The target is the tail assembly chaperone from Ronaldovirus.

Target sequence: MHIITFREADGSVVNHGDTLVDFRGDEATFVSASRPMDSCRSGKVVTNREGMTWSHESYDNVFDCAAVDIDDPEAKLLVAQRYGQDSKVFEALSRAIDAQMTAELQKLLYSNPWATE

Starting minibinder: GPMMEIAERWLARGRLTPRQREVLRQLAQHLFDYHDALMADDAPGDRALANKLFFDWFNKQMKIVMAVFGVKPGDFDLEGLIRELEREAQ

In silico complex, binder last:
């Protein structure tokens, strides 16, 4: 499982410590994604709000972001259905999956005895 | 699996070195493992879209690796392979 959280507006990745703004305009600090989206439900994110002593778990759409498990074989289908194939989230997801595949292929080619010729 | 058998036939017909053939075989196997996992639940709400997205990705990955390992378009019929794989995946 490898969850990446994308901003809906531009497909940029939300990193630990980044500021998110909720539907009321209130700020929170992103901690992590606790659950990726699936066919039934939105993903969930964990945030810290200033002045609070505890973390809060919210659906990702509260902050106009999408928590996606890029290891999920259905990830592209789910994002295409929810946001469209022309969305910034789909574009960003596709780039992340391509980068991950490139890394996996490098590992496989180096572990194969014939790959060194 | 049926898709891997198809890929092996097309790879055998290509004008490929042993290294080029093996690299493309391993890539195909990893992508088909992904496809098997994608289709494991029998009834995705849009199987046609799932396959379209998979084969667009398969084509892209094959072209990247072909370019890296010096496989020219005339040395391997990637379009023919994909057409047969798409038919099998239906």
């Amino acid at each position: 499982m490898h969850i990446i959280t994308f901003r809906e507006a531009d497909g940029s990745v939300v990193n630990h410590g980044d500021t998110l703004v909720d539907f009321r305009g209130d700020e929170a600090t992103f901690v992590s994604a606790s659950r990726p989206m699936d066919s039934c439900r939105s993903g969930k994110v964990v945030t810290n709000r200033e002045g609070m002593t505890w973390s809060h778990e919210s659906y990702d759409n509260v902050f106009d972001c999408a928590a996606v498990d890029i290891d999920d074989p259905e990830a592209k289908l789910l994002v295409a259905q929810r946001y469209g194939q022309d969305s910034k989230v789909f574009e960003a997801l596709s780039r992340a999956i391509d980068a991950q595949m490139t890394a996996e292929l490098q590992k496989l080619l180096y572990s194969n005895p014939w790959a060194t010729e | 699996g049926p898709m891997m058998e198809i890929a092996e036939r097309w790879l055998a017909r290509g004008r490929l070195t042993p290294r080029q053939r093996e690299v493309l075989r391993q890539l195909a196997q990893h992508l088909f493992d992904y496809h098997d996992a994608l289709m494991a639940d029998d009834a995705p709400g849009d199987r046609a879209l799932a396959n379209k997205l998979f084969f667009d990705w398969f084509n892209k990955q094959m072209k990247i690796v072909m370019a890296v390992f010096g496989v020219k378009p005339g040395d391997f019929d990637l379009e023919g392979l994909i057409r047969e794989l798409e038919r099998e995946a239906q």

Every structure and outcome here is a computed prediction rather than a measurement.

Predicted binding by the Q26->I/L53->K variant falls far behind that of the starting design, which remains the template. Binder Q26 hydrogen-bonds to target N112 and rests against W114, while binder L53 sits among target K76, Q85 and F90. The variant cannot be placed reliably, so I can only infer that losing the hydrogen bond, putting a positive charge beside K76, or both, is costly.

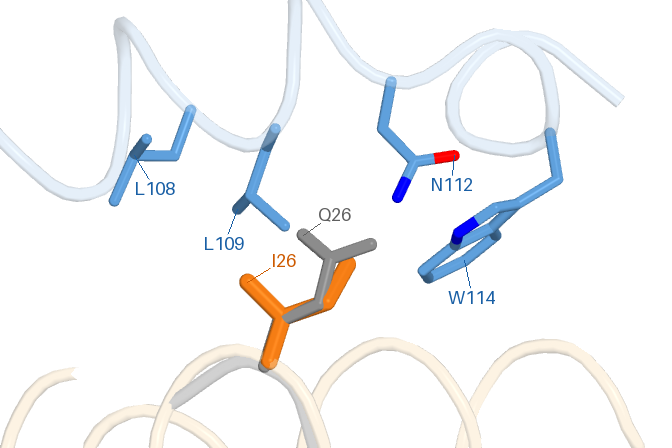
Q26->I overlaid on the template's pose near target L108, N112 and W114, with the old side chain gray, the new one orange and target residues blue. These views use one predicted model apiece and draw its polar contacts as dashes; the description keeps to bonds found in a majority of the models.

For D41->L/L53->D, predicted binding heads sharply downward, and no convincing complex emerges. Leucine at binder position 41 removes an acid close to target E74, which ought to be welcome. Aspartate at 53, however, puts a short, charged side chain where leucine meets target F90, making it the likelier culprit.

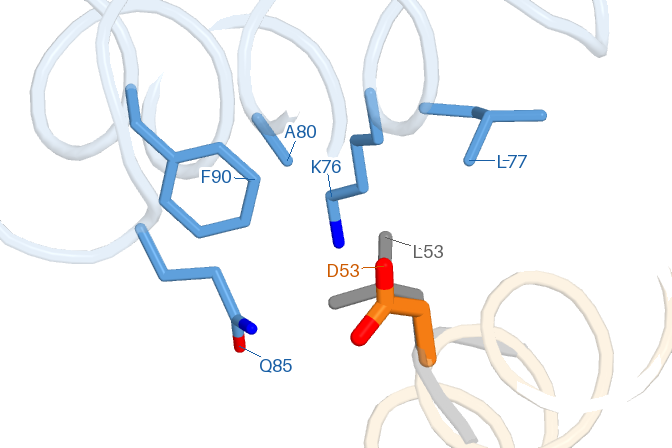
L53->D overlaid on the template's pose near target K76, Q85 and F90.

Modelling Q26->S/L53->F suggests that the pair hurts binding badly, again leaving the pose uncertain. Serine may be too short to reach target N112 and W114. Phenylalanine keeps binder position 53 hydrophobic, but its ring may not fit where leucine does.

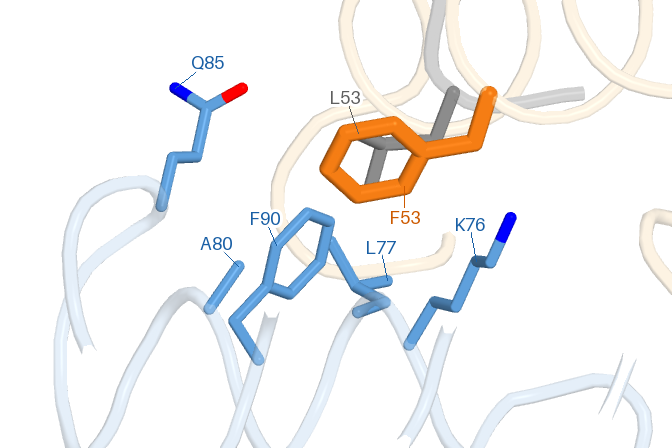
L53->F with target K76, L77, Q85 and F90.

Computed affinity after A37->R/W57->S stands far below that of the template, with no dependable geometry. Binder A37 touches target P73, and binder W57 covers target I97 and M101 while hydrogen-bonding to D98. Serine would leave that hydrophobic surface bare, and arginine might crowd the proline.

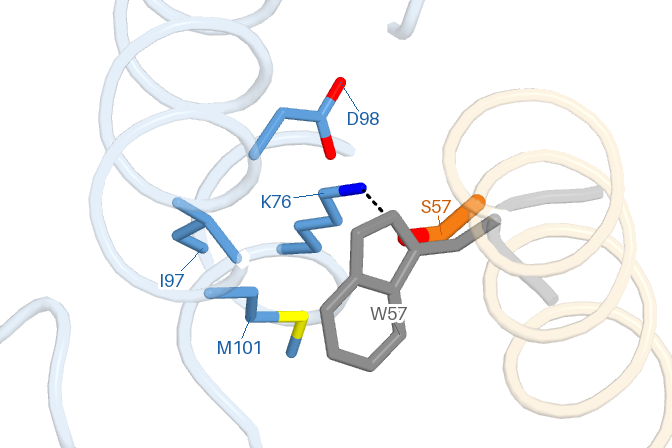
W57->S with target I97, D98 and M101.

Carrying V23->A, the binder is predicted to bind more strongly, and this variant becomes the template. The valine, in helix 2, lies against target L109 and W114, whereas alanine only grazes L109. Binder H30 also shifts from target L108 to M101. The contacts don't readily explain the gain, though a smaller side chain may let the helix settle differently.

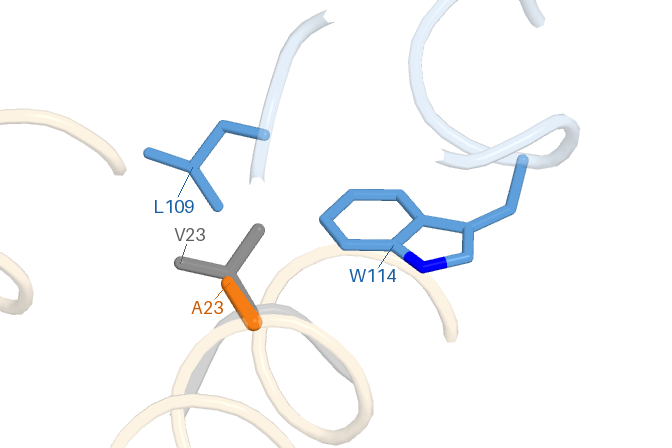
V23->A with target L109 and W114.

As a variant of this template, Q26->Y/P44->I/K60->I is a much weaker binder in the model and finds no reliable pose. In the template, binder Q26 touches target L108 and N112, binder P44 touches target L77, and binder K60 forms a salt bridge with target D98. Isoleucine cannot keep that bridge, although either of the other mutations could also contribute.

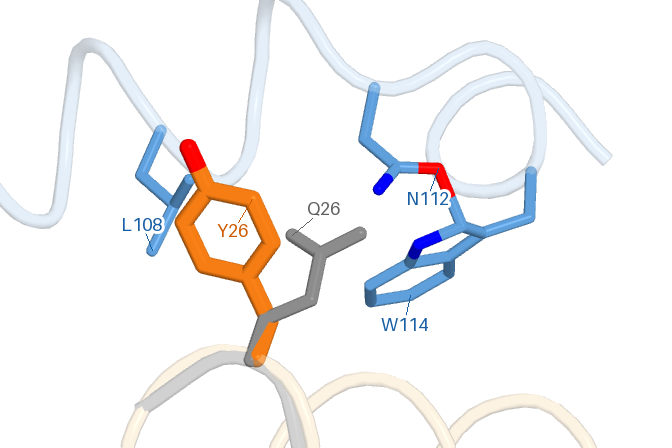
Q26->Y overlaid on the template's pose near target L108, N112 and W114.

Modelled binding by R19->H/Q26->T/Y34->E trails the template's by a wide margin, with the placement unresolved. Binder R19 only brushes target W114 and A115, but binder Y34 leans on target P73 and hydrogen-bonds to its backbone. Glutamate would give up that ring and add charge near an acidic stretch of the target. Shortening binder Q26 may cost contact too.

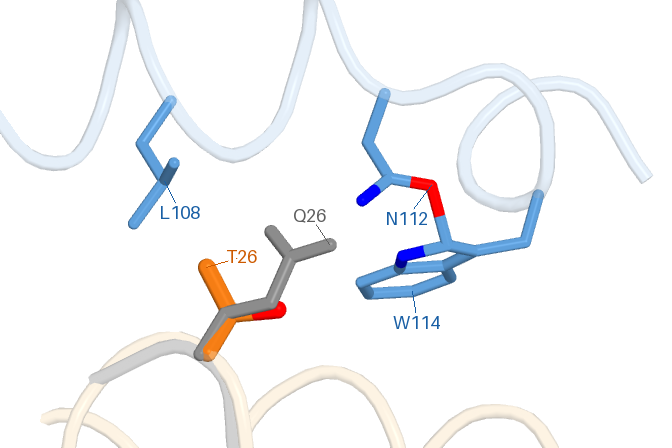
Q26->T overlaid on the template's pose near target L108, N112 and W114.

With P44->A/L53->E, the predicted direction is steeply downward, and there is no trustworthy complex to inspect. Alanine may weaken the contact with target L77, while glutamate again puts charge into leucine's place beside target F90. Charges of both signs at binder position 53 have now accompanied large losses, always alongside another mutation.

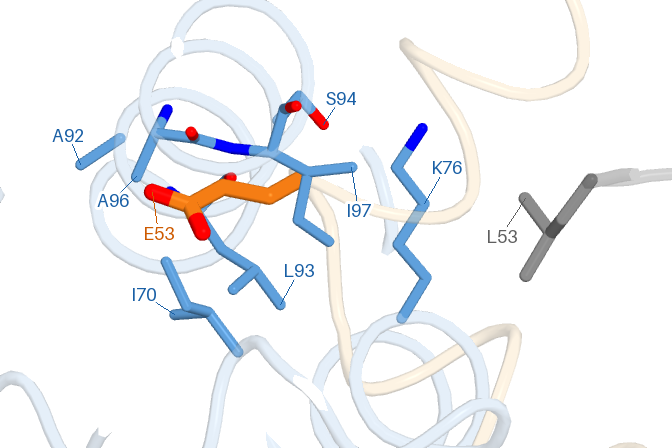
L53->E overlaid on the template's pose, with target K76, L93 and I97.

Evaluated alone, V65->T hurts predicted binding. Binder V65, in helix 3, rests on target L105, while threonine loses that contact and merely skims target L109. The two side chains are similar in shape, so the likely problem is a hydroxyl among leucines. A new contact between binder R19 and target E117 doesn't compensate.

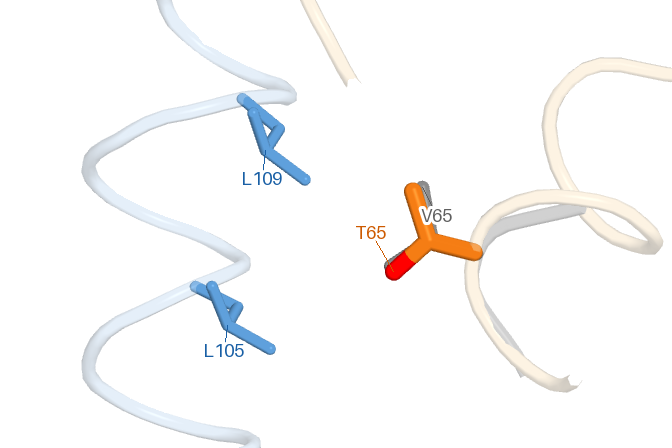
V65->T with target L105 and L109.

Predicted affinity after D41->K/W57->L stands far above the template's, and both mutations carry forward. At binder position 41, an acid near target E74 becomes a lysine that forms a salt bridge with target D72 and lies along P73 and E74. Binder L57 keeps the contact with target M101 but gives up I97 and the hydrogen bond to D98. Meanwhile, binder Y34 reaches target M101, and binder Q61 gains hydrogen bonds to target T102 and the D98 backbone. Better charge matching and a closer fit around the smaller leucine are both plausible causes.

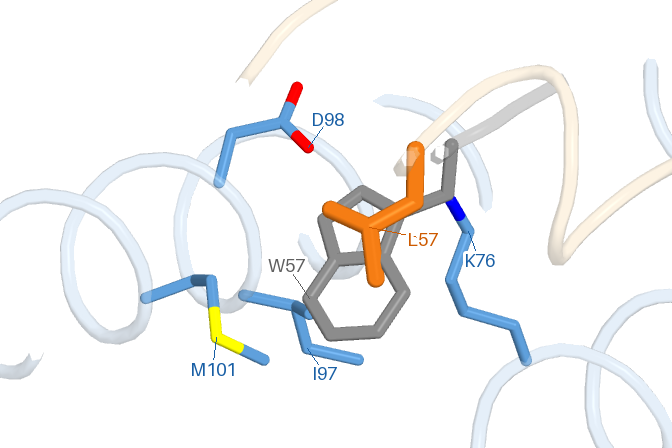
W57->L with target I97, D98 and M101.

Carrying L27->I/K41->R/K52->T, the design is expected to bind more tightly still, and it takes over as the template. Binder I27 touches target L109 as well as L105, and binder R41 forms salt bridges with both target D72 and E74. Binder T52 loses the lysine's hydrogen bond to target Q85, while binder H30 and V65 pick up target L108 and L109, respectively. Fuller coverage of the leucines may matter as much as the added bridge.

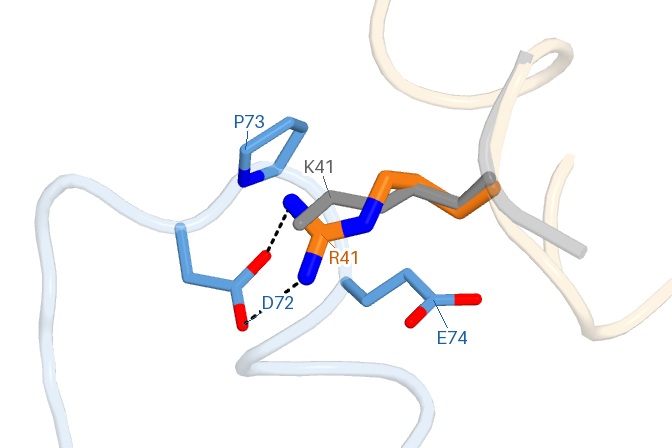
K41->R with target D72, P73 and E74.

Built on that template, Q61->L is a weaker binder by prediction. Leucine still touches target M101 and L105, but it cannot make glutamine's hydrogen bonds to the target's D98 backbone and T102. Binder H30 also loses its hydrogen bond to target E104 and its contact with L108. Despite its greasy neighbours, position 61 appears to need a polar tip.

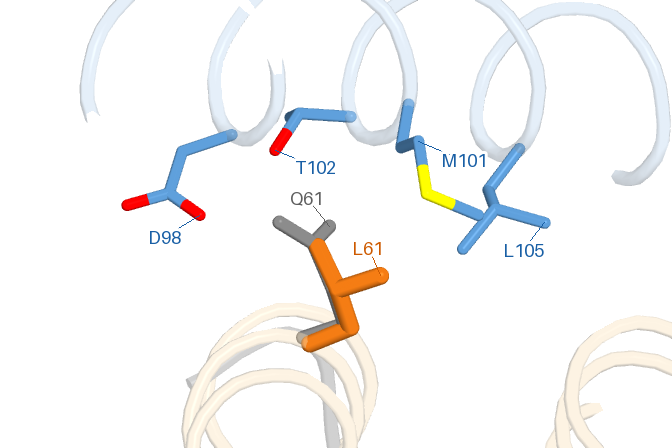
Q61->L with target D98, M101, T102 and L105.

Computed binding by Q26->W/F69->V lags far behind the template's. Tryptophan lies on target L105 and L108, whereas glutamine meets W114. Binder I27 loses target L109, and binder H30 loses target E104 and L105, as though the big ring displaces its neighbours. Valine at binder position 69 also trades phenylalanine's hold on target L109 and W114 for a glancing touch on L109, so either mutation could be responsible.

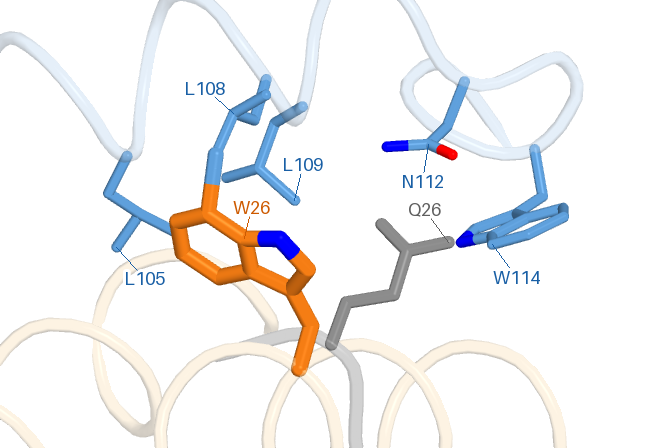
Q26->W with target L105, L108 and W114.

For R41->K/D42->A, predicted binding moves upward, making this the template. Lysine keeps the salt bridge to target D72 and regains P73, but drops the bridge to E74. Alanine, in the adjoining binder loop, hardly touches target E74 and L77. Removing an acid near E74 may be what helps, but lysine and arginine at 41 have each appeared in an improved variant, and neither was tested alone.

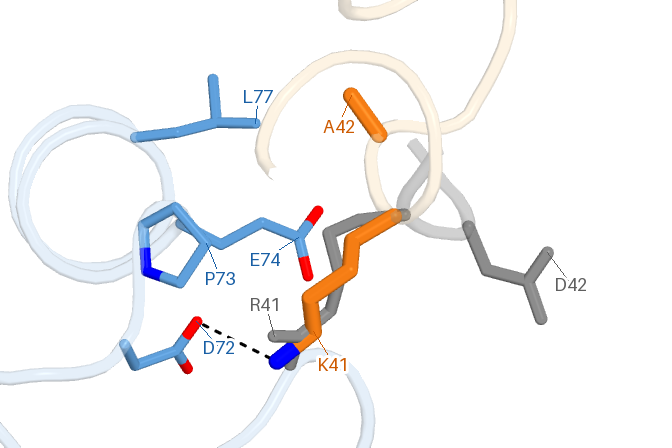
R41->K/D42->A with target D72, P73, E74 and L77.

In the calculation, K41->R/L53->P hurts binding severely and leaves no credible pose. Arginine has already been tolerated opposite target D72, so suspicion falls on proline. It removes the leucine nestled against target K76, L77 and F90 and, lacking a backbone NH, probably distorts binder helix 3.

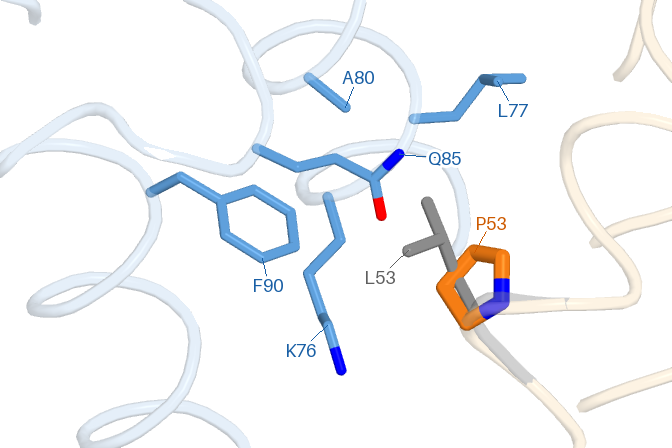
L53->P overlaid on the template's pose near target K76, L77 and F90.

Expected affinity after A42->V/R87->E stands about level with that of the template, which is kept. Valine makes firmer contact with target L77, but binder A37 and L38 lose target P73 and E74, respectively, perhaps an even trade. Binder position 87, in helix 4, has no lasting contact with the target either way.

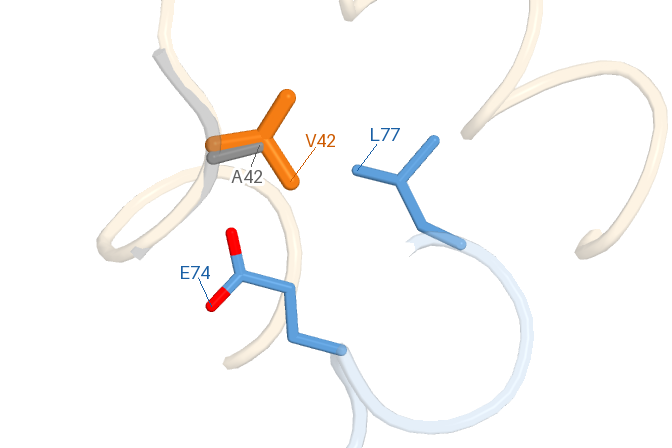
A42->V with target E74 and L77.

Carrying A23->M/I27->Q, the binder is predicted to be weaker than the template. Methionine reaches target W114, but glutamine only grazes L105, where isoleucine fits against both L105 and L109. Binder H30 also loses target L105 and L108. A polar group probably suits this patch poorly, though added bulk at binder position 23 may share the blame.

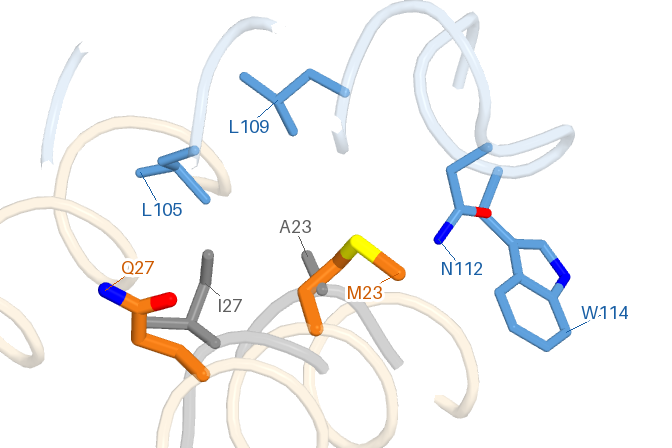
A23->M/I27->Q with target L105, L109 and W114.

The best design overall is therefore the R41->K/D42->A variant, which differs from the start by V23->A/L27->I/D41->K/D42->A/K52->T/W57->L and has far better predicted binding.

Final sequence: GPMMEIAERWLARGRLTPRQREALRQIAQHLFDYHDALMAKAAPGDRALANTLFFDLFNKQMKIVMAVFGVKPGDFDLEGLIRELEREAQ

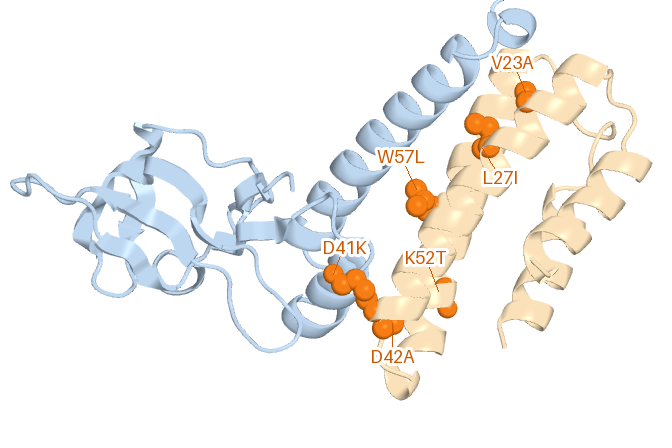
The final complex, with the target pale blue, the binder pale orange and side chains that differ from the start as orange spheres.

Against this target, the predictions favor a hydrophobic face on binder helices 2 and 3. Binder I27, V65 and F69 cover the target's L105 and L109 patch, binder L31, Y34 and L57 surround target M101, and binder L53 fits against target K76, L77 and F90. At binder position 23, alanine does better than valine.

They also favor well-placed polar groups: binder Q61 hydrogen-bonding to target D98 and T102, binder H30 and K60 pairing with target E104 and D98, and a positive side chain at binder position 41, with a neutral neighbour at 42, facing target D72 and E74.

The best-isolated things to avoid in the binder are a hydroxyl at 65 and loss of the amide at 61. Combined mutations also argue against replacing L53, Q26, Y34 or K60, putting polar residues at 27 or 57, and shrinking F69.